Mutational analysis of a nanobody designed against a Deinococcus HigB family toxin

The starting design was a nanobody (VHH) of 122 residues that sat with all three CDRs against its target, a type II toxin-antitoxin system HigB family toxin from Deinococcus. All structures and binding outcomes described here were model predictions, and experiments might show otherwise.

The target sequence was: MGMNVISKRPLQAFWEKHADAREPLEAWYKTIRSRDLVSFEDLRTTFPYVDHVGPDYLIFNIKGNRYRLITRVKYVAKTLWIKDVLTHDEYSAWTPGD

The starting nanobody sequence was: QVQLQESGGGLVQPGGSLRLSCSASGSSIEIYSAGWYRQALGKQRELVANISSQGNTYYIDSVKGRFTISRDNAKNMVYLQMNSLKPEDTAVYFCNANIVDPDEPDRSRIYWGQGTQVTVSS

Predicted starting complex, target first:
Amino acid sequence: MGMNVISKRPLQAFWEKHADAREPLEAWYKTIRSRDLVSFEDLRTTFPYVDHVGPDYLIFNIKGNRYRLITRVKYVAKTLWIKDVLTHDEYSAWTPGD
Amino acid sequence: QVQLQESGGGLVQPGGSLRLSCSASGSSIEIYSAGWYRQALGKQRELVANISSQGNTYYIDSVKGRFTISRDNAKNMVYLQMNSLKPEDTAVYFCNANIVDPDEPDRSRIYWGQGTQVTVSS
């Protein structure tokens, strides 16, 4: 039950530099792992502002608009990979890769 | 009831251009995110380009620099500008979109258009 998230370490590395991100990232991590998510539409019922682009990127708002959590998802494998956590300014320059 | 309708397909010579439009119609709707897919004869449908709710865009390698996805939220329209067309771009092109009722913003549904044929041939 729930999503397999690979891994918590990029979140920890980020909140060591941005202490106010810890609580919202830990809440996100707990919530995403507790839900059996099957589609983007299903995900939005829990995270109404989540965005998606490219073949499989999901972008979550963390602490309002302050931070963006960049992930990739494979719904059939119930797996989500954490790719990066960015400040708002860093996200404005971000583009999806392949 | 929500409908997506593509237009702008047709026959064009190699090197030519087409602009596809996707119109979302219905009562109390907004486009959250959208994409263009294509399906060539005998092949699986593939993503071509998509655009996020915040305007981030993605293109597959074979169309980068030639195709541009855009949207007009006020008109509930999504576009695909296709330049420098090649015979391998020949396919039925479909739009899809996640559509939100602004009165129920936590809920969205995905819709597909019926497709428009693009043929690149002399």
């Amino acid at each position: 039950m729930g999503m397999n998230v690979i891994s918590k370490r990029p979140l920890q590395a980020f909140w060591e530099k941005h202490a106010d991100a810890r609580e919202p990232l830990e809440a996100w991590y707990k919530t995403i792992r507790s839900r059996d998510l099957v589609s983007f539409e299903d995900l939005r019922t829990t995270f109404p502002y989540v965005d998606h682009v490219g073949p499989d990127y999901l972008i979550f708002n963390i602490k309002g608009n302050r931070y963006r959590l960049i992930t990739r998802v494979k719904y059939v494998a119930k797996t989500l990979w954490i790719k990066d956590v960015l400040t708002h300014d860093e996200y404005s320059a971000w583009t999806p890769g392949d | 009831q929500v409908q997506l309708q593509e237009s702008g397909g047709g026959l064009v010579q190699p090197g030519g251009s087409l602009r596809l439009s996707c119109s979302a119609s219905g009562s109390s709707i907004e486009i959250y995110s959208a994409g263009w897919y294509r399906q060539a004869l005998g092949k699986q449908r593939e993503l071509v380009a998509n655009i996020s709710s915040q305007g981030n865009t993605y293109y597959i390698d074979s169309v980068k620099g030639r195709f541009t996805i855009s949207r007009d939220n006020a008109k509930n329209m999504v576009y695909l500008q296709m330049n420098s067309l090649k015979p391998e771009d020949t396919a039925v092109y479909f739009c899809n979109a996640n559509i939100v009722d602004p009165d129920e913003p936590d809920r969205s549904r995905i819709y597909w258009g019926q497709g428009t044929q693009v043929t690149v041939s002399s």

Residues were numbered sequentially along each chain, without an antibody scheme. In CDR1, Tyr32 lay against target Phe40 and Arg44 and hydrogen bonded to the backbone of target Tyr49 and Val50, while Ser33 bonded to target His52. In CDR2, Ser52, Ser53 and the backbone of Gln54 formed hydrogen bonds with target Asp51. Nanobody Asn50 and Asn56 rested on target Val53, and nanobody Tyr58 covered target Gly54, Pro55 and Pro96. CDR3 met target Glu41 and Arg44, both helical, and the nearby Pro48. Each variant was made from and compared with the baseline, the best design up to that point.

Glycine in place of Arg107 in CDR3 gave a large predicted loss. The arginine had only grazed target Arg44, yet the variant could not be placed on the target with confidence. So slight a contact did not explain the result, although glycine may have made the loop too flexible.

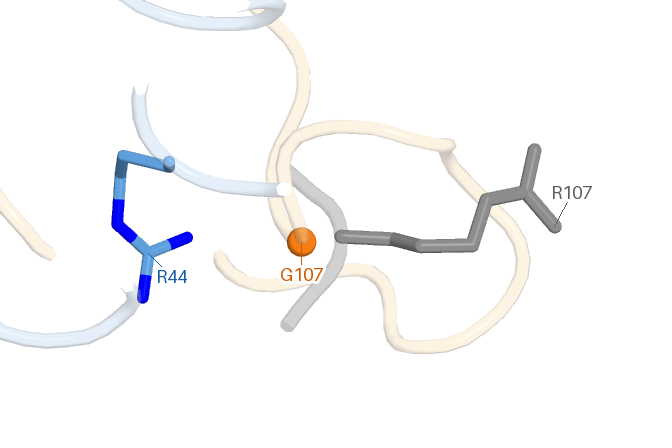
Glycine in place of Arg107, overlaid on the baseline pose near target Arg44, with the old side chain gray, the new residue orange and target residues blue. These views use one predicted model apiece and draw its polar contacts as dashes; some don't hold up in repeat predictions, and the text doesn't count them.

With alanine in place of Ser52 in CDR2, the nanobody was predicted to bind far worse. The serine had hydrogen bonded to target Asp51 and leaned on target Val53, whereas alanine, lacking the hydroxyl, hardly reached this strand. Neighbouring contacts also rearranged, with nanobody Asn56 leaving target Val53, which suggested that the serine helped to seat CDR2.

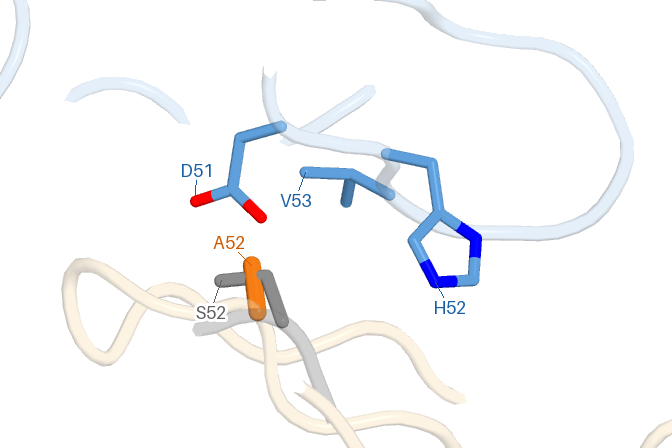
Alanine in place of Ser52, with target Asp51, His52 and Val53.

A variant with histidine in place of Ser33, lysine in place of Asn56 and glycine in place of Asp103 underperformed severely in silico. Ser33 had bonded to target His52 and Asn56 to target Tyr91, while Asp103 in CDR3 had no consistent partner. No reliable pose emerged, and the loss could not be assigned to any one mutation.

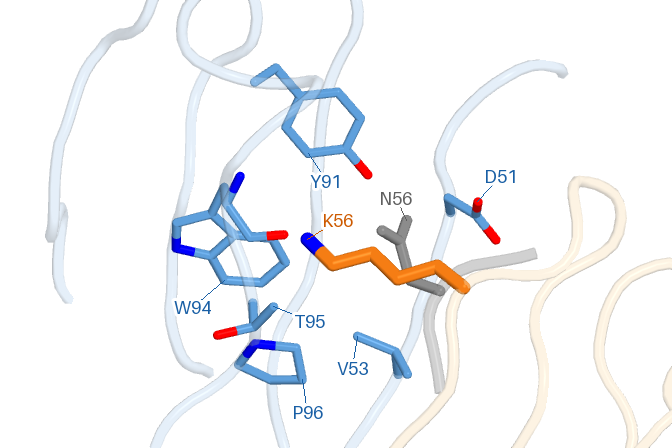
Lysine in place of Asn56, overlaid on the baseline pose near target Val53, Tyr91 and Trp94.

Aspartate in place of Ile110 in CDR3 produced a large predicted loss. The isoleucine had rested against target Glu41, and the variant had no dependable placement. Repulsion between the two carboxylates was a possible cause in this baseline, but there was no trustworthy structure to confirm it.

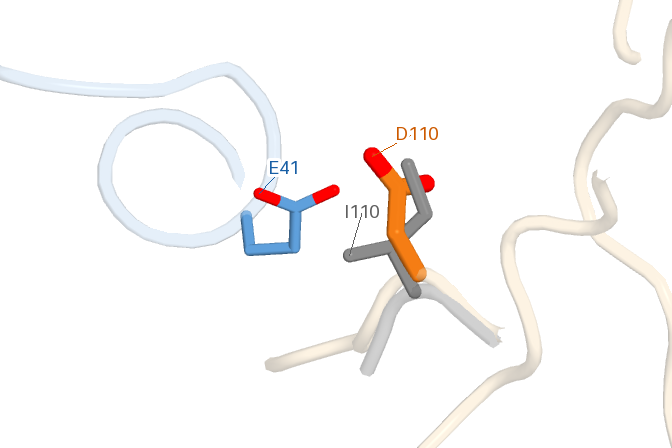
Aspartate in place of Ile110, overlaid on the baseline pose beside target Glu41.

The variant with tryptophan in place of Arg107 was predicted to bind much worse. Its position on the target was uncertain, which the arginine's faint contact with target Arg44 again did not explain. Since both a tiny and a bulky replacement fared poorly, the charge or long, flexible shape of arginine may have mattered.

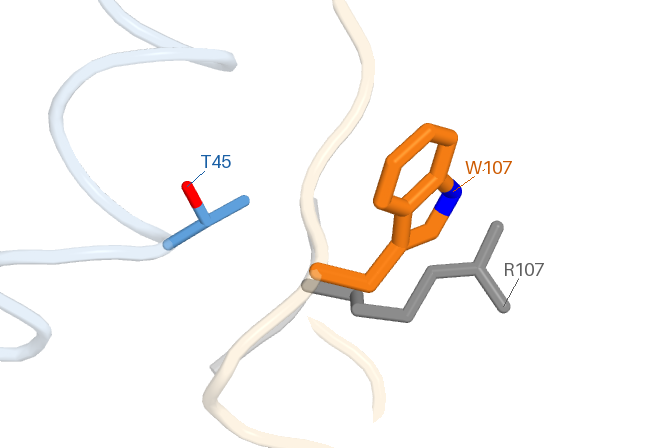
Tryptophan in place of Arg107, overlaid on the baseline pose near target Thr45.

Serine in place of Ile110 underperformed by a wide margin in silico. Packing against target Glu41 gave way to a marginal contact with target Arg44, and the nanobody shifted. Its Tyr32 lost the bond to the backbone of target Tyr49, and its Asn98 came away from target Phe40. Ile110 therefore seemed to help hold the starting design in position.

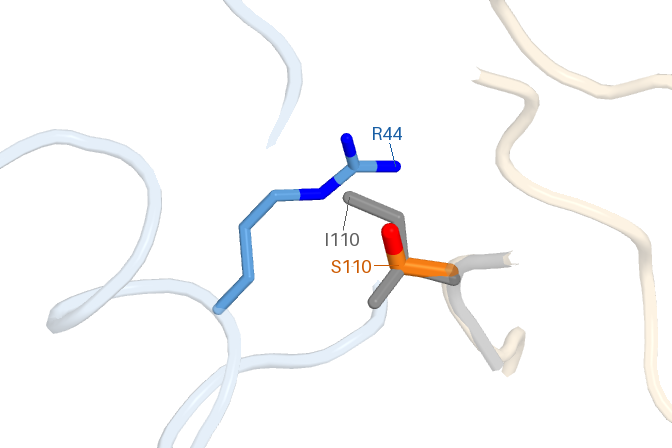
Serine in place of Ile110 near target Arg44, with the baseline nanobody overlaid on the variant's pose.

Tryptophan in place of Tyr32, aspartate in place of Tyr58 and lysine in place of Arg109 together gave a large predicted loss. No convincing complex was obtained. Both tyrosines had been well engaged, whereas Arg109 only brushed target Glu41. Losing the Tyr32 hydroxyl or setting a charge against the target's prolines could each have been costly, but the effects were not separable.

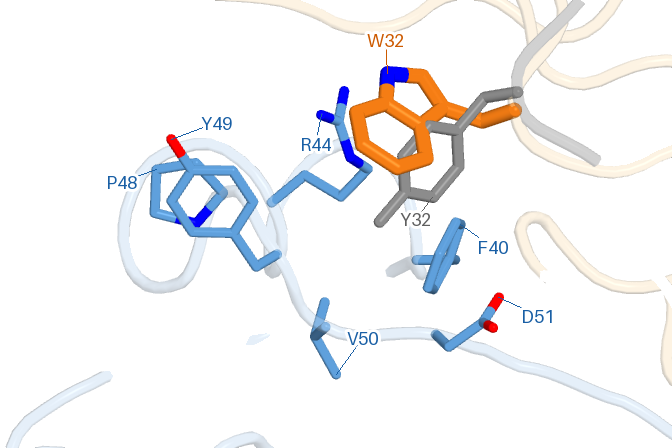
Tryptophan in place of Tyr32, overlaid on the baseline pose among target Phe40, Arg44, Tyr49 and Val50.

With tyrosine in place of Ser52, lysine in place of Gln54 and valine in place of Tyr58, the design was predicted to bind far worse. The first two positions had bonded to target Asp51 and the third had covered target Pro55 and Pro96, but the variant could not be reliably positioned. Crowding at position 52 and loss of the ring at position 58 were both plausible contributors.

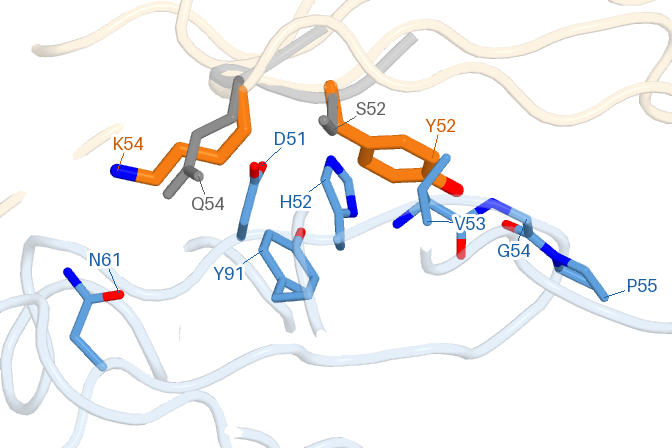
Lysine in place of Gln54 and tyrosine in place of Ser52, overlaid on the baseline pose near target Asp51, Val53 and Tyr91.

Threonine in place of Ser33 in CDR1 brought a large predicted loss. Although threonine kept a hydroxyl that might have bonded to target His52 as serine had, the binding mode became uncertain. The contacts offered no clear reason, though branching close to the backbone may have fitted poorly.

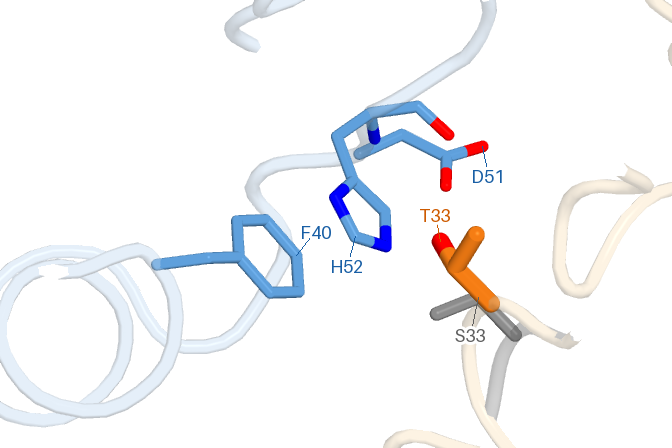
Threonine in place of Ser33, overlaid on the baseline pose with target Phe40, Asp51 and His52.

Glutamate in place of Ser52 underperformed heavily in silico. A small hydrogen bond partner of target Asp51 had become a longer side chain sharing its negative charge, and no credible pose was found. Both repulsion and crowding may have contributed.

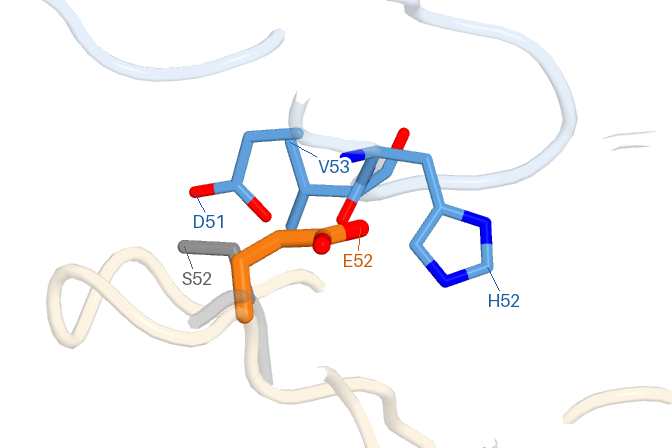
Glutamate in place of Ser52, overlaid on the baseline pose with target Asp51, His52 and Val53.

A variant with histidine in place of Ser33, tryptophan in place of Tyr58 and glycine in place of Asp106 was predicted to bind better. His33 exchanged the serine's hydrogen bond for packing against target Phe40 and His52. Trp58 covered target Gly54, Pro55 and Pro96 as tyrosine had, with a broader ring of the kind that suits proline surfaces. Gly106 in CDR3 largely gave up the contact with target Pro48.

Elsewhere in the nanobody, Tyr32 traded its contact with target Phe40 and its bond to target Val50 for packing against target Tyr49 and Asp51. Gln54 reached target Tyr91, and Ser52 lost its bond to target Asp51. Better ring packing may have explained the gain, but no mutation was isolated. All three were carried into the new baseline.

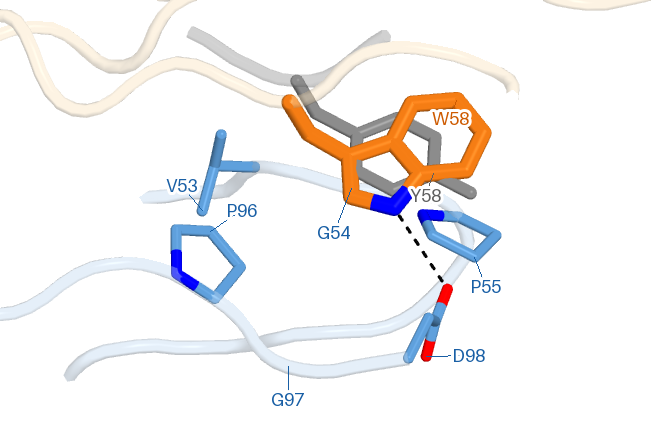
Tryptophan in place of Tyr58, with target Gly54, Pro55, Pro96 and Gly97.

Arginine in place of Ser52, aspartate in place of Ser53 and proline in place of Asn56 gave a large predicted loss. In the baseline, Ser52 lay on target Val53, Ser53 bonded to target Asp51, and Asn56 engaged target Tyr91 and Trp94. The variant had no secure placement. Added bulk, an acid facing target Asp51 and a constrained backbone could each have disturbed CDR2.

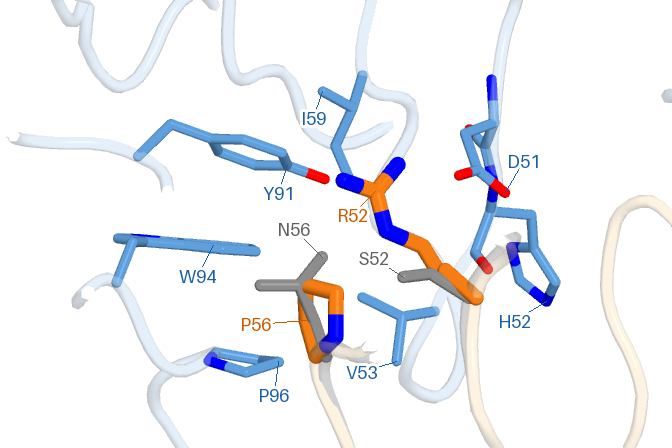
Arginine in place of Ser52 and proline in place of Asn56, overlaid on the baseline pose near target Asp51, Val53, Tyr91 and Trp94.

With histidine in place of Ser108 in CDR3, the nanobody was predicted to bind much worse. The serine's hydrogen bond to target Arg44 was replaced by packing alone. Nanobody Asn98 also left target Phe40, and the backbone of nanobody Ile110 lost a bond to target Glu41, suggesting that the ring had pushed the loop off the helix.

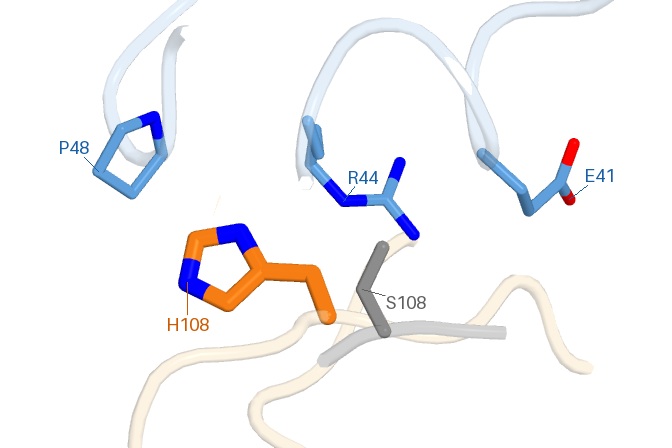
Histidine in place of Ser108, with target Glu41, Arg44 and Pro48.

Aspartate in place of Ile110, now made alongside His33, Trp58 and Gly106, outperformed the baseline in silico and was carried forward. The local contacts did not explain this, since packing and a backbone hydrogen bond with target Glu41 gave way to two like charges close together. Farther away, nanobody Tyr32 regained target Phe40 and its bond to the target Val50 backbone, and nanobody Ser52 bonded again to target Asp51, while the packing recently acquired by Tyr32 and Gln54 disappeared. The benefit may have come from this resettling. The same mutation had caused a large predicted loss in the starting design, so its effect depended on the surrounding sequence.

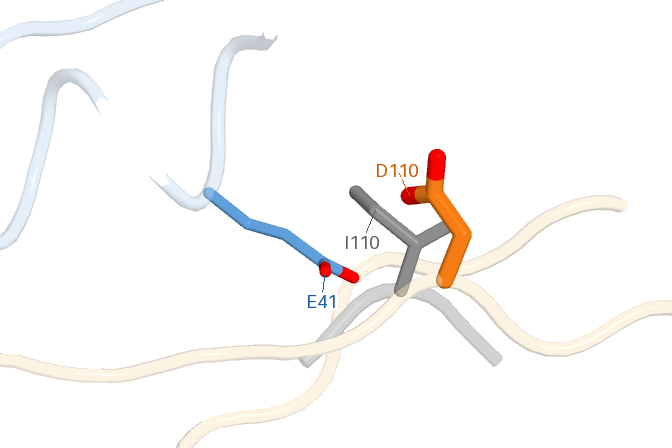
Aspartate in place of Ile110, beside target Glu41.

Lysine in place of Asn56 gave a predicted gain and joined the baseline. The asparagine had lain against target Val53 and Trp94 and bonded to target Tyr91. Lysine packed against all three and hydrogen bonded to the backbone of target Tyr91, Ser92 and Trp94. Its long hydrocarbon stem probably suited the nonpolar surface while delivering an amino group to carbonyls at the end of a helix. Its earlier appearance in a poorly performing triple variant had thus been no guide to its effect alone in this baseline.

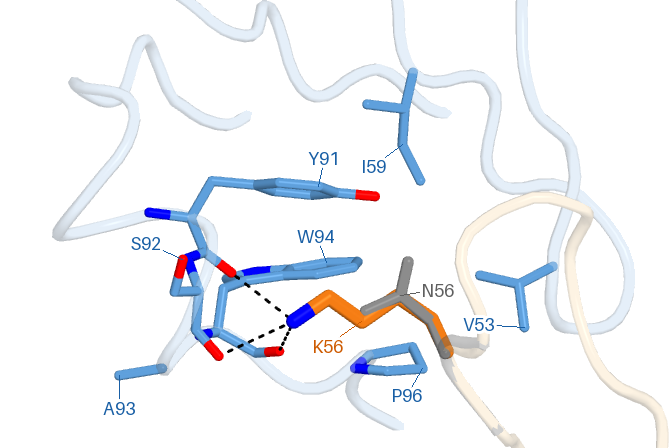
Lysine in place of Asn56, with target Val53, Tyr91, Ser92 and Trp94.

With valine in place of Thr57 in CDR2, the design was predicted to bind about as well, and the baseline was kept. Both of these similarly shaped residues only skimmed target Val53 and Pro96, so the hydroxyl appeared dispensable. New packing between nanobody Gln54 and target Asp51 brought no evident advantage.

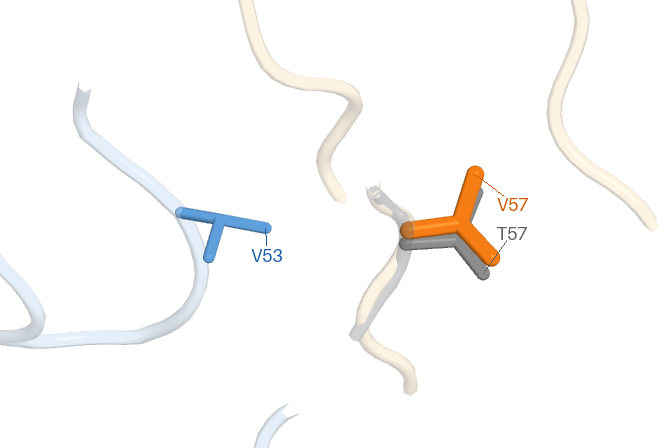
Valine in place of Thr57, near target Val53.

Histidine in place of Gly106 performed on a par with the baseline in silico and was not retained. Glycine had lightly touched target Arg44, Thr45 and Pro48, whereas histidine settled against that proline. Packing at this spot seemed to add little.

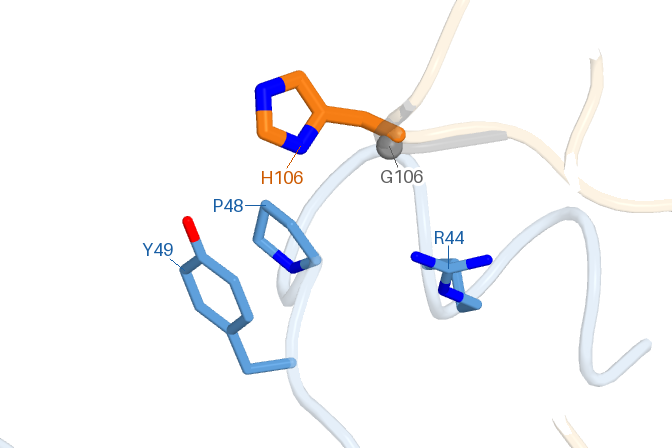
Histidine in place of Gly106, with target Arg44, Pro48 and Tyr49.

Serine in place of Arg109 in CDR3 left predicted binding essentially unchanged, and the baseline stood. Neither side chain made more than glancing contact with target Glu41, consistent with a peripheral role. Nanobody Asn98 gained a hydrogen bond to that glutamate without apparent benefit.

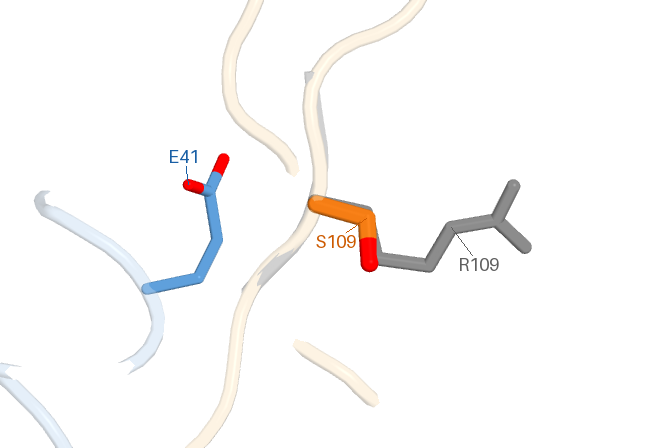
Serine in place of Arg109, near target Glu41.

The best design overall carried histidine in place of Ser33, lysine in place of Asn56, tryptophan in place of Tyr58, glycine in place of Asp106 and aspartate in place of Ile110. It was predicted to bind far better than the starting design, and its interface was modelled with confidence.

Its sequence was: QVQLQESGGGLVQPGGSLRLSCSASGSSIEIYHAGWYRQALGKQRELVANISSQGKTWYIDSVKGRFTISRDNAKNMVYLQMNSLKPEDTAVYFCNANIVDPDEPGRSRDYWGQGTQVTVSS

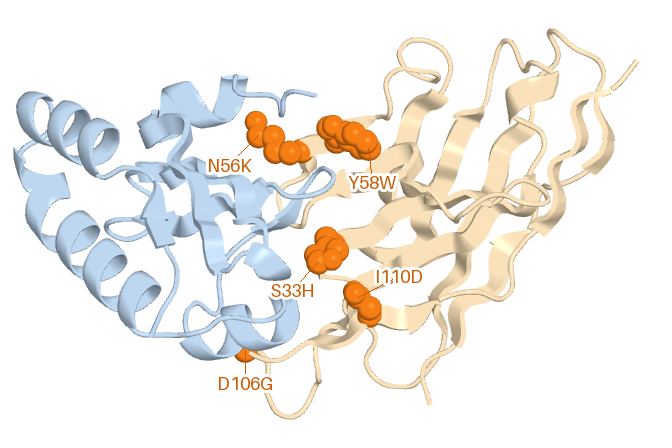
The whole final complex, with the target pale blue, the nanobody pale orange and the side chains that differ from the start as orange spheres.

Taken together, the predictions favored a binder with small polar residues facing the target strand from Asp51 to Val53. Nanobody Ser52, Ser53 and the Gln54 backbone bonded to target Asp51, and nanobody Asn50 bonded to the backbone of target Gly54. Beside them, lysine was favored at position 56, where it reached the target backbone around Tyr91 and Trp94. The best design also presented rings: Tyr32 against target Phe40, Arg44 and Val50, His33 against target Phe40 and His52, and Trp58 over target Pro55 and Pro96, with a bond to the backbone of target Gly97. His33 and Trp58, however, were supported only as a set with Gly106.

Along the target helix, the predictions favored a small hydrogen bonding residue at nanobody position 108, which held target Arg44 together with the backbone of nanobody Pro105. They also favored arginine at position 107, which formed a salt bridge with target Glu41 in the final model. They argued against alanine, acidic or probably bulky residues at position 52, threonine at 33, glycine or tryptophan at 107, and histidine at 108. Positions 57, 106 and 109 tolerated the single mutations tried. Aspartate at 110 was favored only once positions 33, 58 and 106 had changed, and offered no general case for placing an acid beside target Glu41.